# Edits to a minibinder against a surface-adhesin protein E-like domain

The target was a Burkholderiaceae surface-adhesin protein E-like domain-containing protein, possibly just one domain of it: MKKFFLLSILLFLAAQPAFAKWVFISKDGQGNSYFYEDTKVVKDPASDLVSSWQMISYVEQMTAPNGQAVYSVLQDISYFCRPGFESYKQFYIGYYSGIDGGGVPVESEDTRNSNWERVIPDTMSELLFDFFCKKI

The starting design was a 68-residue minibinder: AEVVEVEDYEESPEVRRLLRRLRRQGLLGPDDRVEAVLNSNSSESFYIVYVRDPDGRVLRRYAIRREA

This is the structural model for those sequences.
Amino acid sequence: MKKFFLLSILLFLAAQPAFAKWVFISKDGQGNSYFYEDTKVVKDPASDLVSSWQMISYVEQMTAPNGQAVYSVLQDISYFCRPGFESYKQFYIGYYSGIDGGGVPVESEDTRNSNWERVIPDTMSELLFDFFCKKI
Amino acid sequence: AEVVEVEDYEESPEVRRLLRRLRRQGLLGPDDRVEAVLNSNSSESFYIVYVRDPDGRVLRRYAIRREA
């Protein structure tokens, strides 16, 4: 009975699901921390596009559009890495009450109609652009 | 670079070739949606093509140089 139970536990433990890993990129001037999910980066060298899931962890409470308290956001962002076209676009944002982008968002938005934004020198957009387009 | 939404992207041969390839590969289903923008600078333009599933999730994104 005990041997049979222990074998079943070992088989169950060996089938653990994969978990997201947040990899640190940088802090901004307010001390907010920027992360990405390394297993979900999509690089298409034929298209000069890099897509990633990014998380910002805030040091001070933010407020979602619905008025709820927020300490992190999760974003689906693409970068157009082609020289002369340096730009980025958000496709999704989720607002989270905790600092780690975990659980169910208090609010989320499909931002498919957002604009492609120009990368601006000496901003977080340039730092993130250089990270996704040039470093990794 | 200037970005403009494009409704007539299927008139472009390069976009049609992309969509045919995606259909052959099983990467574009009959209920999937396609959207495009044109991203341009002074010398060249690119289509940025989005493939969405029926629930609106972006499955794939492509940049294709606009042909003359």
């Amino acid at each position: 009975m005990k041997k049979f139970f222990l074998l079943s536990i070992l088989l169950f433990l060996a089938a653990q699901p994969a978990f997201a890993k947040w990899v640190f990129i940088s802090k901004d001037g307010q001390g907010n921390s920027y992360f990405y999910e390394d297993t979900k980066v999509v690089k298409d060298p034929a298209s000069d596009l890099v897509s990633s899931w990014q998380m910002i962890s805030y040091v001070e409470q933010m407020t979602a559009p619905n008025g709820q308290a927020v300490y992190s956001v999760l974003q689906d962002i693409s970068y157009f890495c082609r020289p002369g076209f340096e730009s980025y676009k958000q496709f999704y944002i989720g607002y989270y009450s905790g600092i780690d982008g975990g659980g169910v968002p208090v609010e989320s938005e499909d931002t498919r109609n957002s604009n492609w934004e120009r990368v601006i020198p000496d901003t977080m957009s340039e730092l993130l652009f250089d990270f996704f387009c040039k470093k990794i | 670079a200037e970005v403009v939404e494009v409704e007539d992207y299927e008139e472009s041969p390069e976009v049609r070739r992309l969509l045919r390839r995606l259909r052959r590969q099983g990467l574009l289903g009959p209920d999937d949606r396609v959207e495009a923008v044109l991203n341009s600078n002074s010398s060249e333009s690119f289509y940025i093509v989005y493939v969405r599933d029926p629930d609106g999730r972006v499955l794939r994104r492509y940049a294709i140089r606009r042909e003359a």

The site lay mostly across the target's β-strands and adjoining loops. There the target offered a hydrophobic surface made of L49, F80, F85, F91 and W116, along with the acidic D76 and D110 and the basic R82, K89, R112 and R118. The binder met it with its own strands and loops.

All structures and binding effects here were computed and would need confirming by experiment. Each mutant was built on, and compared with, the best design up to that point, called the working design.

## N41L

The binder's N41, a loop residue resting against target F85, became leucine. The mutant was predicted to hold the target far more loosely than the starting design. It could not be placed with confidence, so there were no new contacts to interpret. The loop may have needed asparagine's polar amide or its backbone preferences.

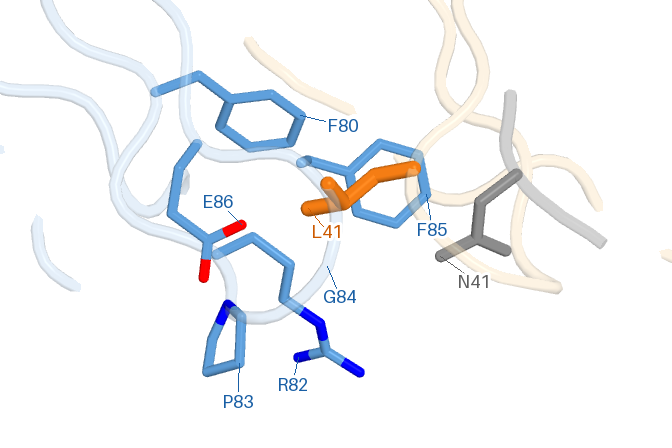
N41L laid onto the earlier design's pose, with the old side chain gray, the new one orange and target residues, including G84 and F85, blue. Throughout, dashed lines are the polar contacts of just the one model drawn; the text goes by what most predictions agree on, which may be fewer bonds.

## N41W

The same asparagine beside target F85 was changed to tryptophan. The result was modelled as a much looser binder, again without a reliable pose. Since aliphatic and aromatic replacements fared alike, this position probably suited a small polar residue despite its aromatic neighbour.

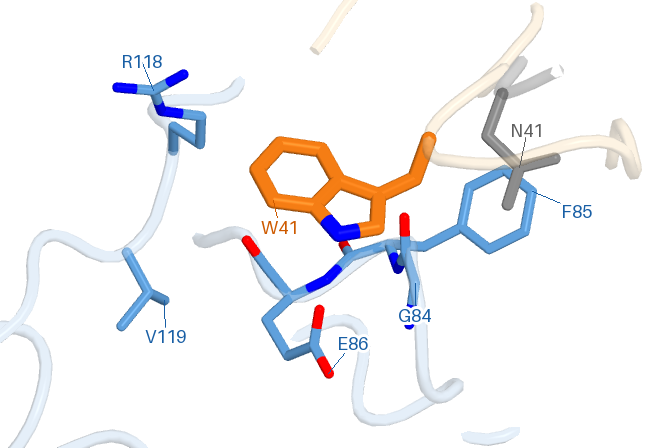
N41W laid onto the earlier design's pose, near target G84, F85 and R118.

## N39L+F46Y

On adjacent binder strands, N39 touched target F80 and F85, while F46 touched those rings and target R82. N39L+F46Y seemed to enhance predicted affinity greatly, and the mutant became the working design.

L39 kept the old contacts and reached target W116, and Y46 added a hydrogen bond to target R82. Elsewhere, binder E35 gained a salt bridge to target R112. Leucine plausibly suited the aromatic patch better than an amide, and tyrosine supplied a hydroxyl without sacrificing the ring, but their shares could not be separated.

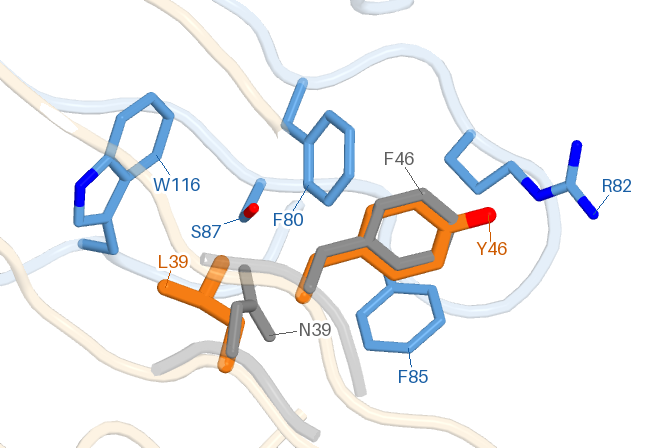
N39L+F46Y among target F80, R82, F85 and W116.

## A1S+A63S

Serine replaced both binder A1, which lay on target F85, and A63, which contacted target S47, L49 and F80 and hydrogen-bonded to S47 through its backbone. The computed change in binding was essentially nil, and the alanines stayed. S63 added a hydrogen bond to the target's S47 backbone but left L49, while S1 only grazed target F85 and R118. Small gains and losses may have cancelled.

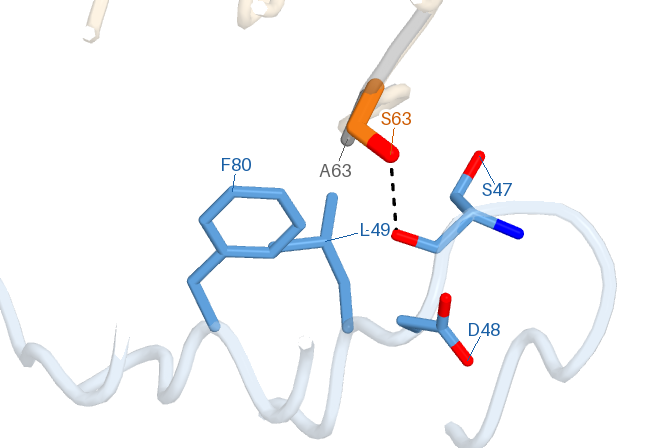
A63S beside target S47, L49 and F80.

## I48L+R61K

Binder I48 sat against target F80 and W116. R61, on the fourth strand, formed a salt bridge with target D76, hydrogen-bonded to S78 and leaned on F91. Once I48L+R61K was in the sequence, predicted affinity was far lower.

The contacts did not explain this: L48 had the same partners, and K61 kept arginine's while adding a hydrogen bond to target S51. Lysine may have imitated the flat guanidinium group poorly, though neither edit was isolated.

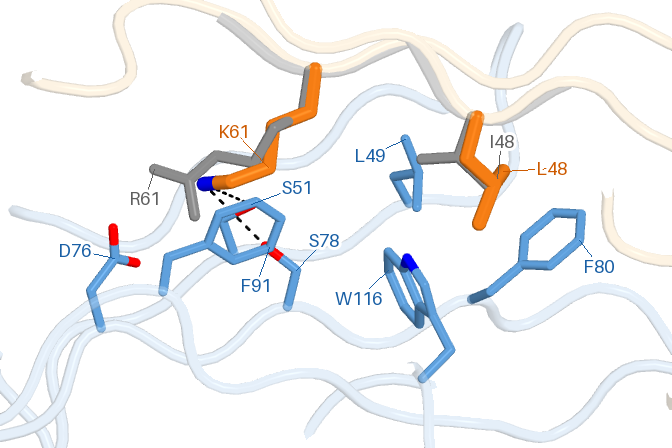
I48L+R61K with target D76, S78, F80, F91 and W116.

## E44Y+R52Y

Tyrosines replaced binder E44, a loop residue that paired with target R82 and touched F85, and R52, a strand residue that paired with target D110 but pressed against the like-charged R112. The mutant was predicted to be a looser binder than the working design. Y44 still touched target F85 and Y52 target R112, but the salt bridges were gone. Either loss could have been responsible.

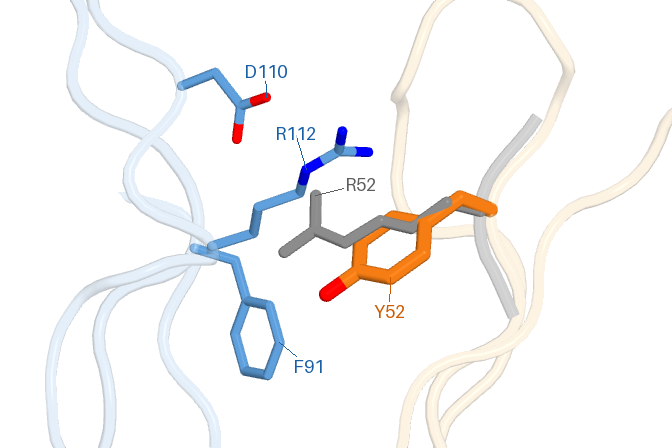
R52Y near target F91, D110 and R112.

## R52L

Binder R52, between the attraction of target D110 and the repulsion of R112, was next changed alone to leucine. This appeared to enhance computed affinity, and the edit was carried forward.

L52 lay against target R112, which also gained packing from binder E35 and a hydrogen bond from the backbone of binder G56. Removing a positive charge beside that arginine was probably worth more than the salt bridge it cost.

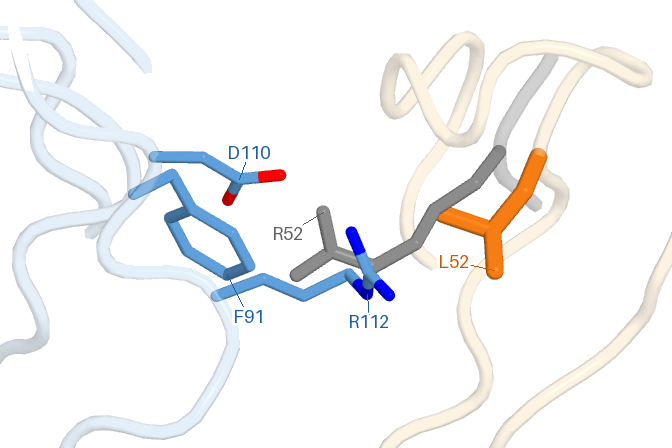
R52L with target F91, D110 and R112.

## E44G

E44G removed the binder side chain that bridged to target R82 and rested on F85. The predicted effect was a decrease in binding. Glycine scarcely reached target F85, binder A1 and L39 also lost that ring, and binder R65 now sat near target R82. The glutamate had probably both offset positive charge and helped seat the loop.

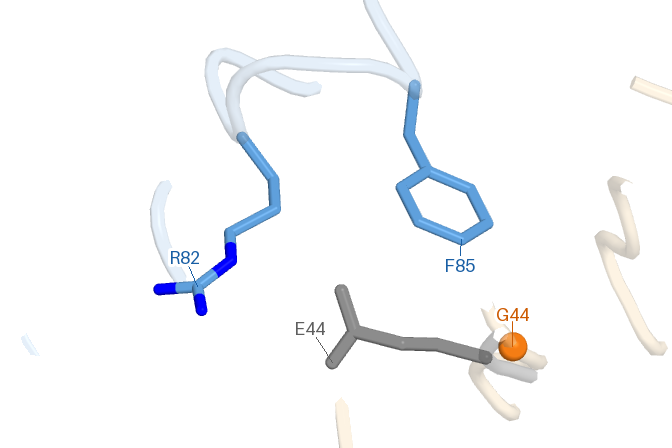
E44G beside target R82 and F85.

## A1M+I48L

The binder's terminal A1 touched target F85, and I48 belonged to the strand facing target F80 and W116. With A1M+I48L in place, modelled affinity was higher, and both edits entered the working design.

M1 stretched across target F85, S87 and R118, while L48 contacted target L49 and W116. Methionine's longer reach offered a plausible explanation, although repacking around the leucine could also have contributed. Leucine was at least acceptable here, which cast suspicion on lysine in the earlier I48L+R61K.

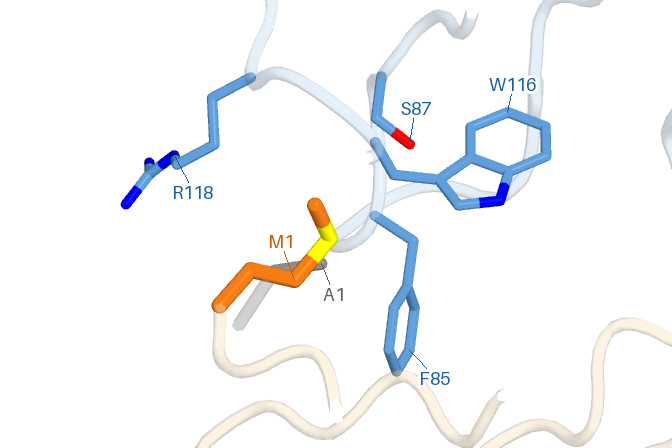
A1M with target F85, S87, W116 and R118.

## Y50M+G56T

Binder Y50, which lay against target K89 and F91 and hydrogen-bonded to W116, became methionine. Binder G56, whose backbone bonded to target R112, became threonine. After these edits, the binder was expected to hold on far more loosely than the working design.

No trustworthy pose emerged. Methionine lacked the ring and hydroxyl, and a β-branched threonine could have strained a loop built around glycine, so either edit might have done the damage.

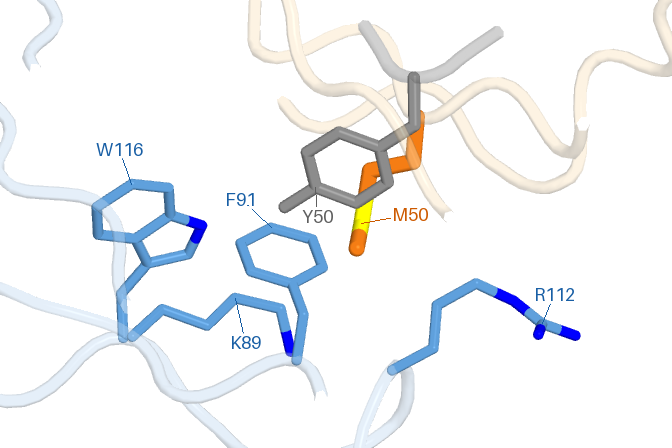
Y50M laid onto the earlier design's pose, among target K89, F91, R112 and W116.

## E44G+Y46S

This pair shortened both E44 and Y46, binder residues that engaged target R82 and F85, with the tyrosine also covering target F80. The result was a much looser binder in the prediction.

S46 still touched target F80 and hydrogen-bonded to R82, but no longer packed against R82 or F85, and G44 merely brushed F85. The drop was larger than for E44G alone on the previous working design, suggesting that a hydroxyl could not stand in for the whole tyrosine.

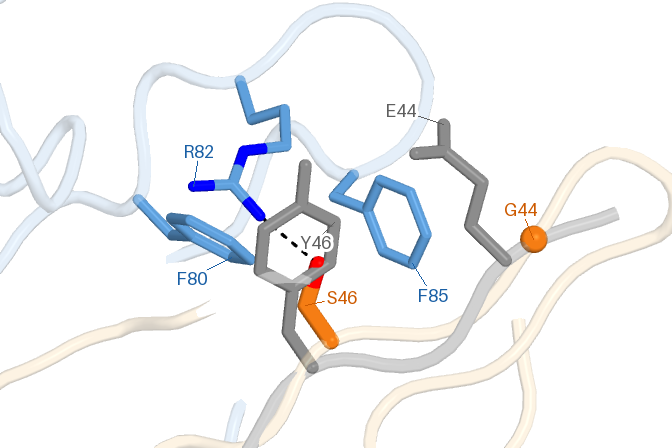
E44G+Y46S facing target F80, R82 and F85.

## E44S+R61Q

Neutral polar residues replaced binder E44 and R61, the salt-bridge partners of target R82 and D76 respectively. E44S+R61Q seemed to diminish predicted affinity sharply.

Neither bridge survived. Q61 hydrogen-bonded to target S51, S78 and the backbone of V42 and L49, but left F91, and binder Y50 lost its hold on target K89 and W116. The new hydrogen bonds apparently did not repay the lost charge pairing and packing.

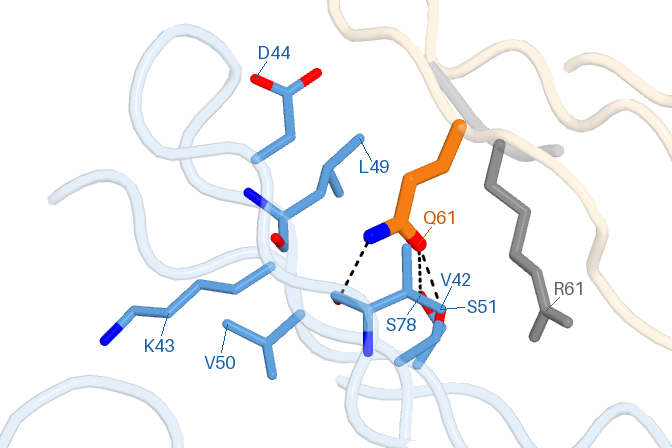
R61Q near target V42, L49, S51 and S78.

## E44D+Y46R

The binder's E44 and Y46, both in contact with target R82 and F85, became aspartate and arginine. The computed change in binding was a large decrease, and the mutant's position on the target was uncertain. An arginine facing target R82 could have been repelled, and the shorter acid might have struggled to reach it, but no contacts were available to test either idea.

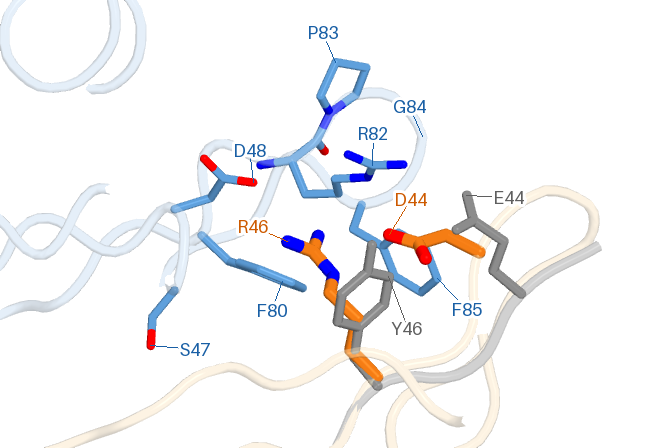
E44D+Y46R laid onto the earlier design's pose, near target F80, R82 and F85.

## E44Y+Y62F

Binder E44 paired with target R82, whereas binder Y62 only skimmed the target's D44, S47 and L49. Once E44Y+Y62F was introduced, expected affinity was lower. F62 remained as peripheral as the tyrosine had been, and Y44 retained target F85 without the salt bridge. The missing negative charge was therefore the likelier cause.

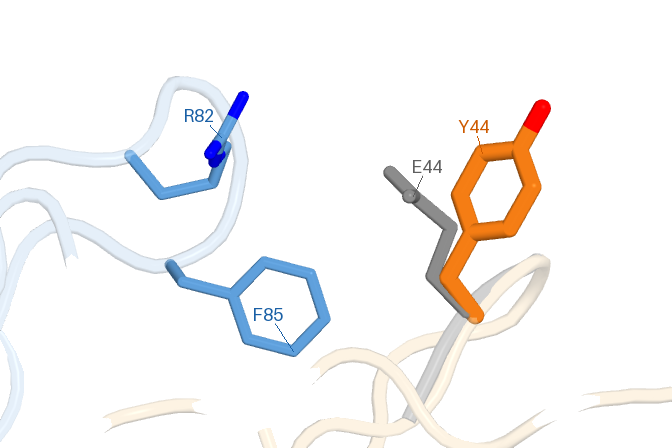
E44Y beside target R82 and F85.

## G56N+R61H

Asparagine replaced binder G56, the backbone partner of target R112, and histidine replaced binder R61, which engaged target D76, S78 and F91. The mutant was predicted to grip the target more loosely than the working design.

N56 hydrogen-bonded to target D110 and R112. H61 turned toward target V42, K43, L49 and S51, abandoning arginine's partners, and binder Y50 lost target K89 and W116. The asparagine may have softened the cost of losing arginine, but it was never tested alone.

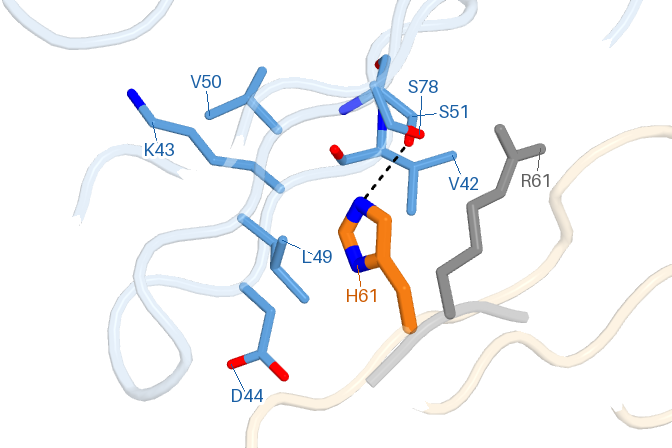
R61H among target V42, K43, L49 and S51.

## M1Q+E44L

Binder M1, spread over target F85, S87 and R118, became glutamine, while E44, paired with target R82, became leucine. The resulting binder was modelled as looser than the working design.

Q1 hydrogen-bonded to target S87 and kept R118 but gave up F85. L44 touched target F85 with no charge to offer R82. The lost salt bridge could have been sufficient, leaving glutamine's effect unclear.

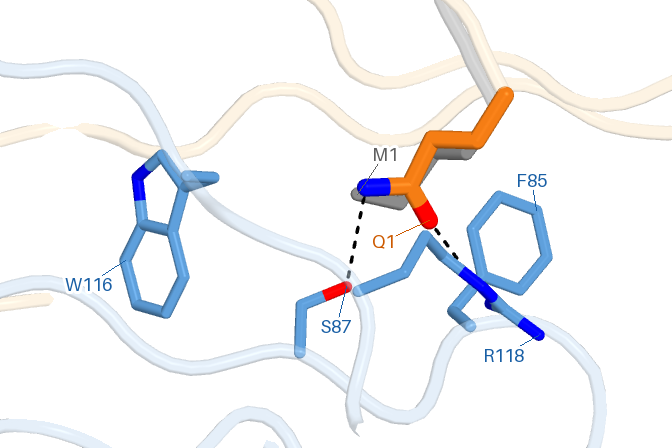
M1Q with target F85, S87 and R118.

## Y62S

Binder Y62, in only glancing contact with target D44, S47 and L49, was cut back to serine. This seemed to leave predicted affinity intact, and the working design was retained. Serine had the same faint contacts, so the ring probably contributed little to the interface.

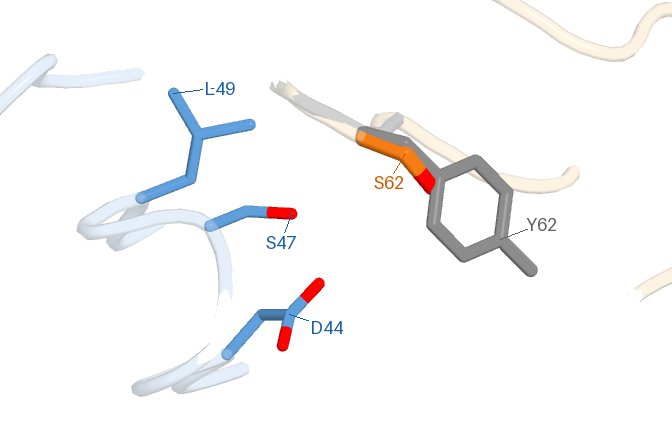
Y62S near target D44, S47 and L49.

## E35Y+E44Y

Binder E35 and E44, salt-bridged to target R112 and R82 respectively, both became tyrosine. The predicted effect on binding was a steep decrease.

Y35 settled against target K89, F91 and W116 and hydrogen-bonded to W116, while binder Y50 lost that bond and its K89 contact. Y44 kept only target F85. The drop was greater than in the other E44Y mutants, perhaps because Y35 both left target R112 unpaired and competed with Y50.

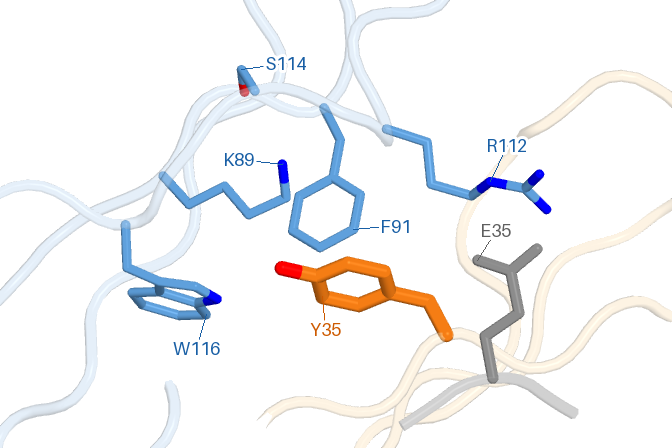
E35Y among target K89, F91, R112 and W116.

## R61F

Binder R61, with its links to target D76, S78 and F91, was changed alone to phenylalanine. With R61F in the sequence, computed affinity was far lower. The ring lay against target V42, K43, D44, L49, V50 and S51, away from arginine's partners, and binder Y50 again lost its hydrogen bond to target W116. Broad packing apparently could not replace the polar network around target D76.

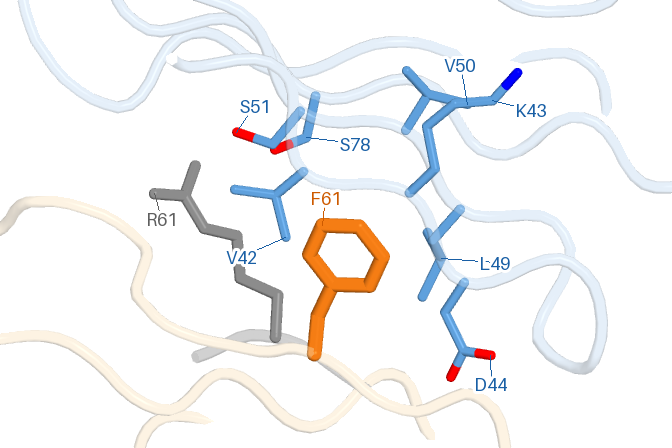
R61F near target V42, K43, D44, L49 and S51.

## The final design and what the target wanted

The best design overall carried A1M+N39L+F46Y+I48L+R52L. It had a confidently modelled interface and was predicted to bind far better than the start.

Its sequence was: MEVVEVEDYEESPEVRRLLRRLRRQGLLGPDDRVEAVLLSNSSESYYLVYVLDPDGRVLRRYAIRREA

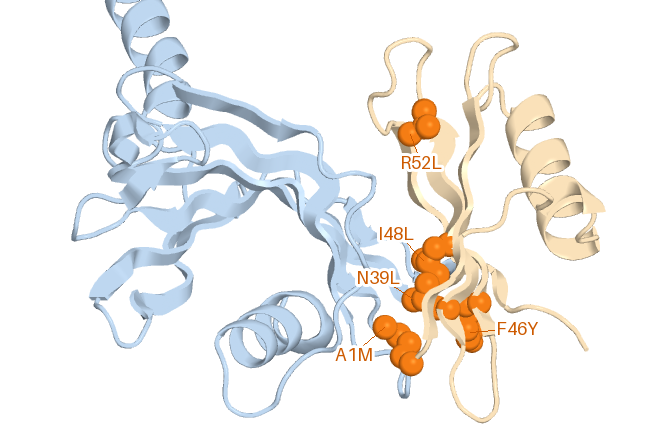
The whole final complex, with the target pale blue, the binder pale orange and side chains that differ from the start as orange spheres.

The predictions favored hydrophobic binder side chains over the target's nonpolar surface: L39 on target F80, F85 and W116, L48 on L49 and W116, and M1 reaching across F85. They also favored tyrosines that both packed and hydrogen-bonded, with Y46 at target F80, R82 and F85, and Y50 at target K89, F91 and W116. All of these preferences came from paired edits, so individual credit remained uncertain.

Single edits gave firmer evidence about charge. The predictions favored binder R61 opposite target D76, binder E44 opposite target R82, and a neutral leucine at binder position 52 beside target R112, with which binder E35 also paired. They preferred asparagine at binder position 41, which in the final model hydrogen-bonded to the backbone of target G84, and were largely indifferent to the ring at binder position 62.

They disfavored bulky hydrophobic residues at position 41, a positive charge at 52, loss of the ring at 46, and trading the salt bridges at 44 or 61 for packing or neutral hydrogen bonds.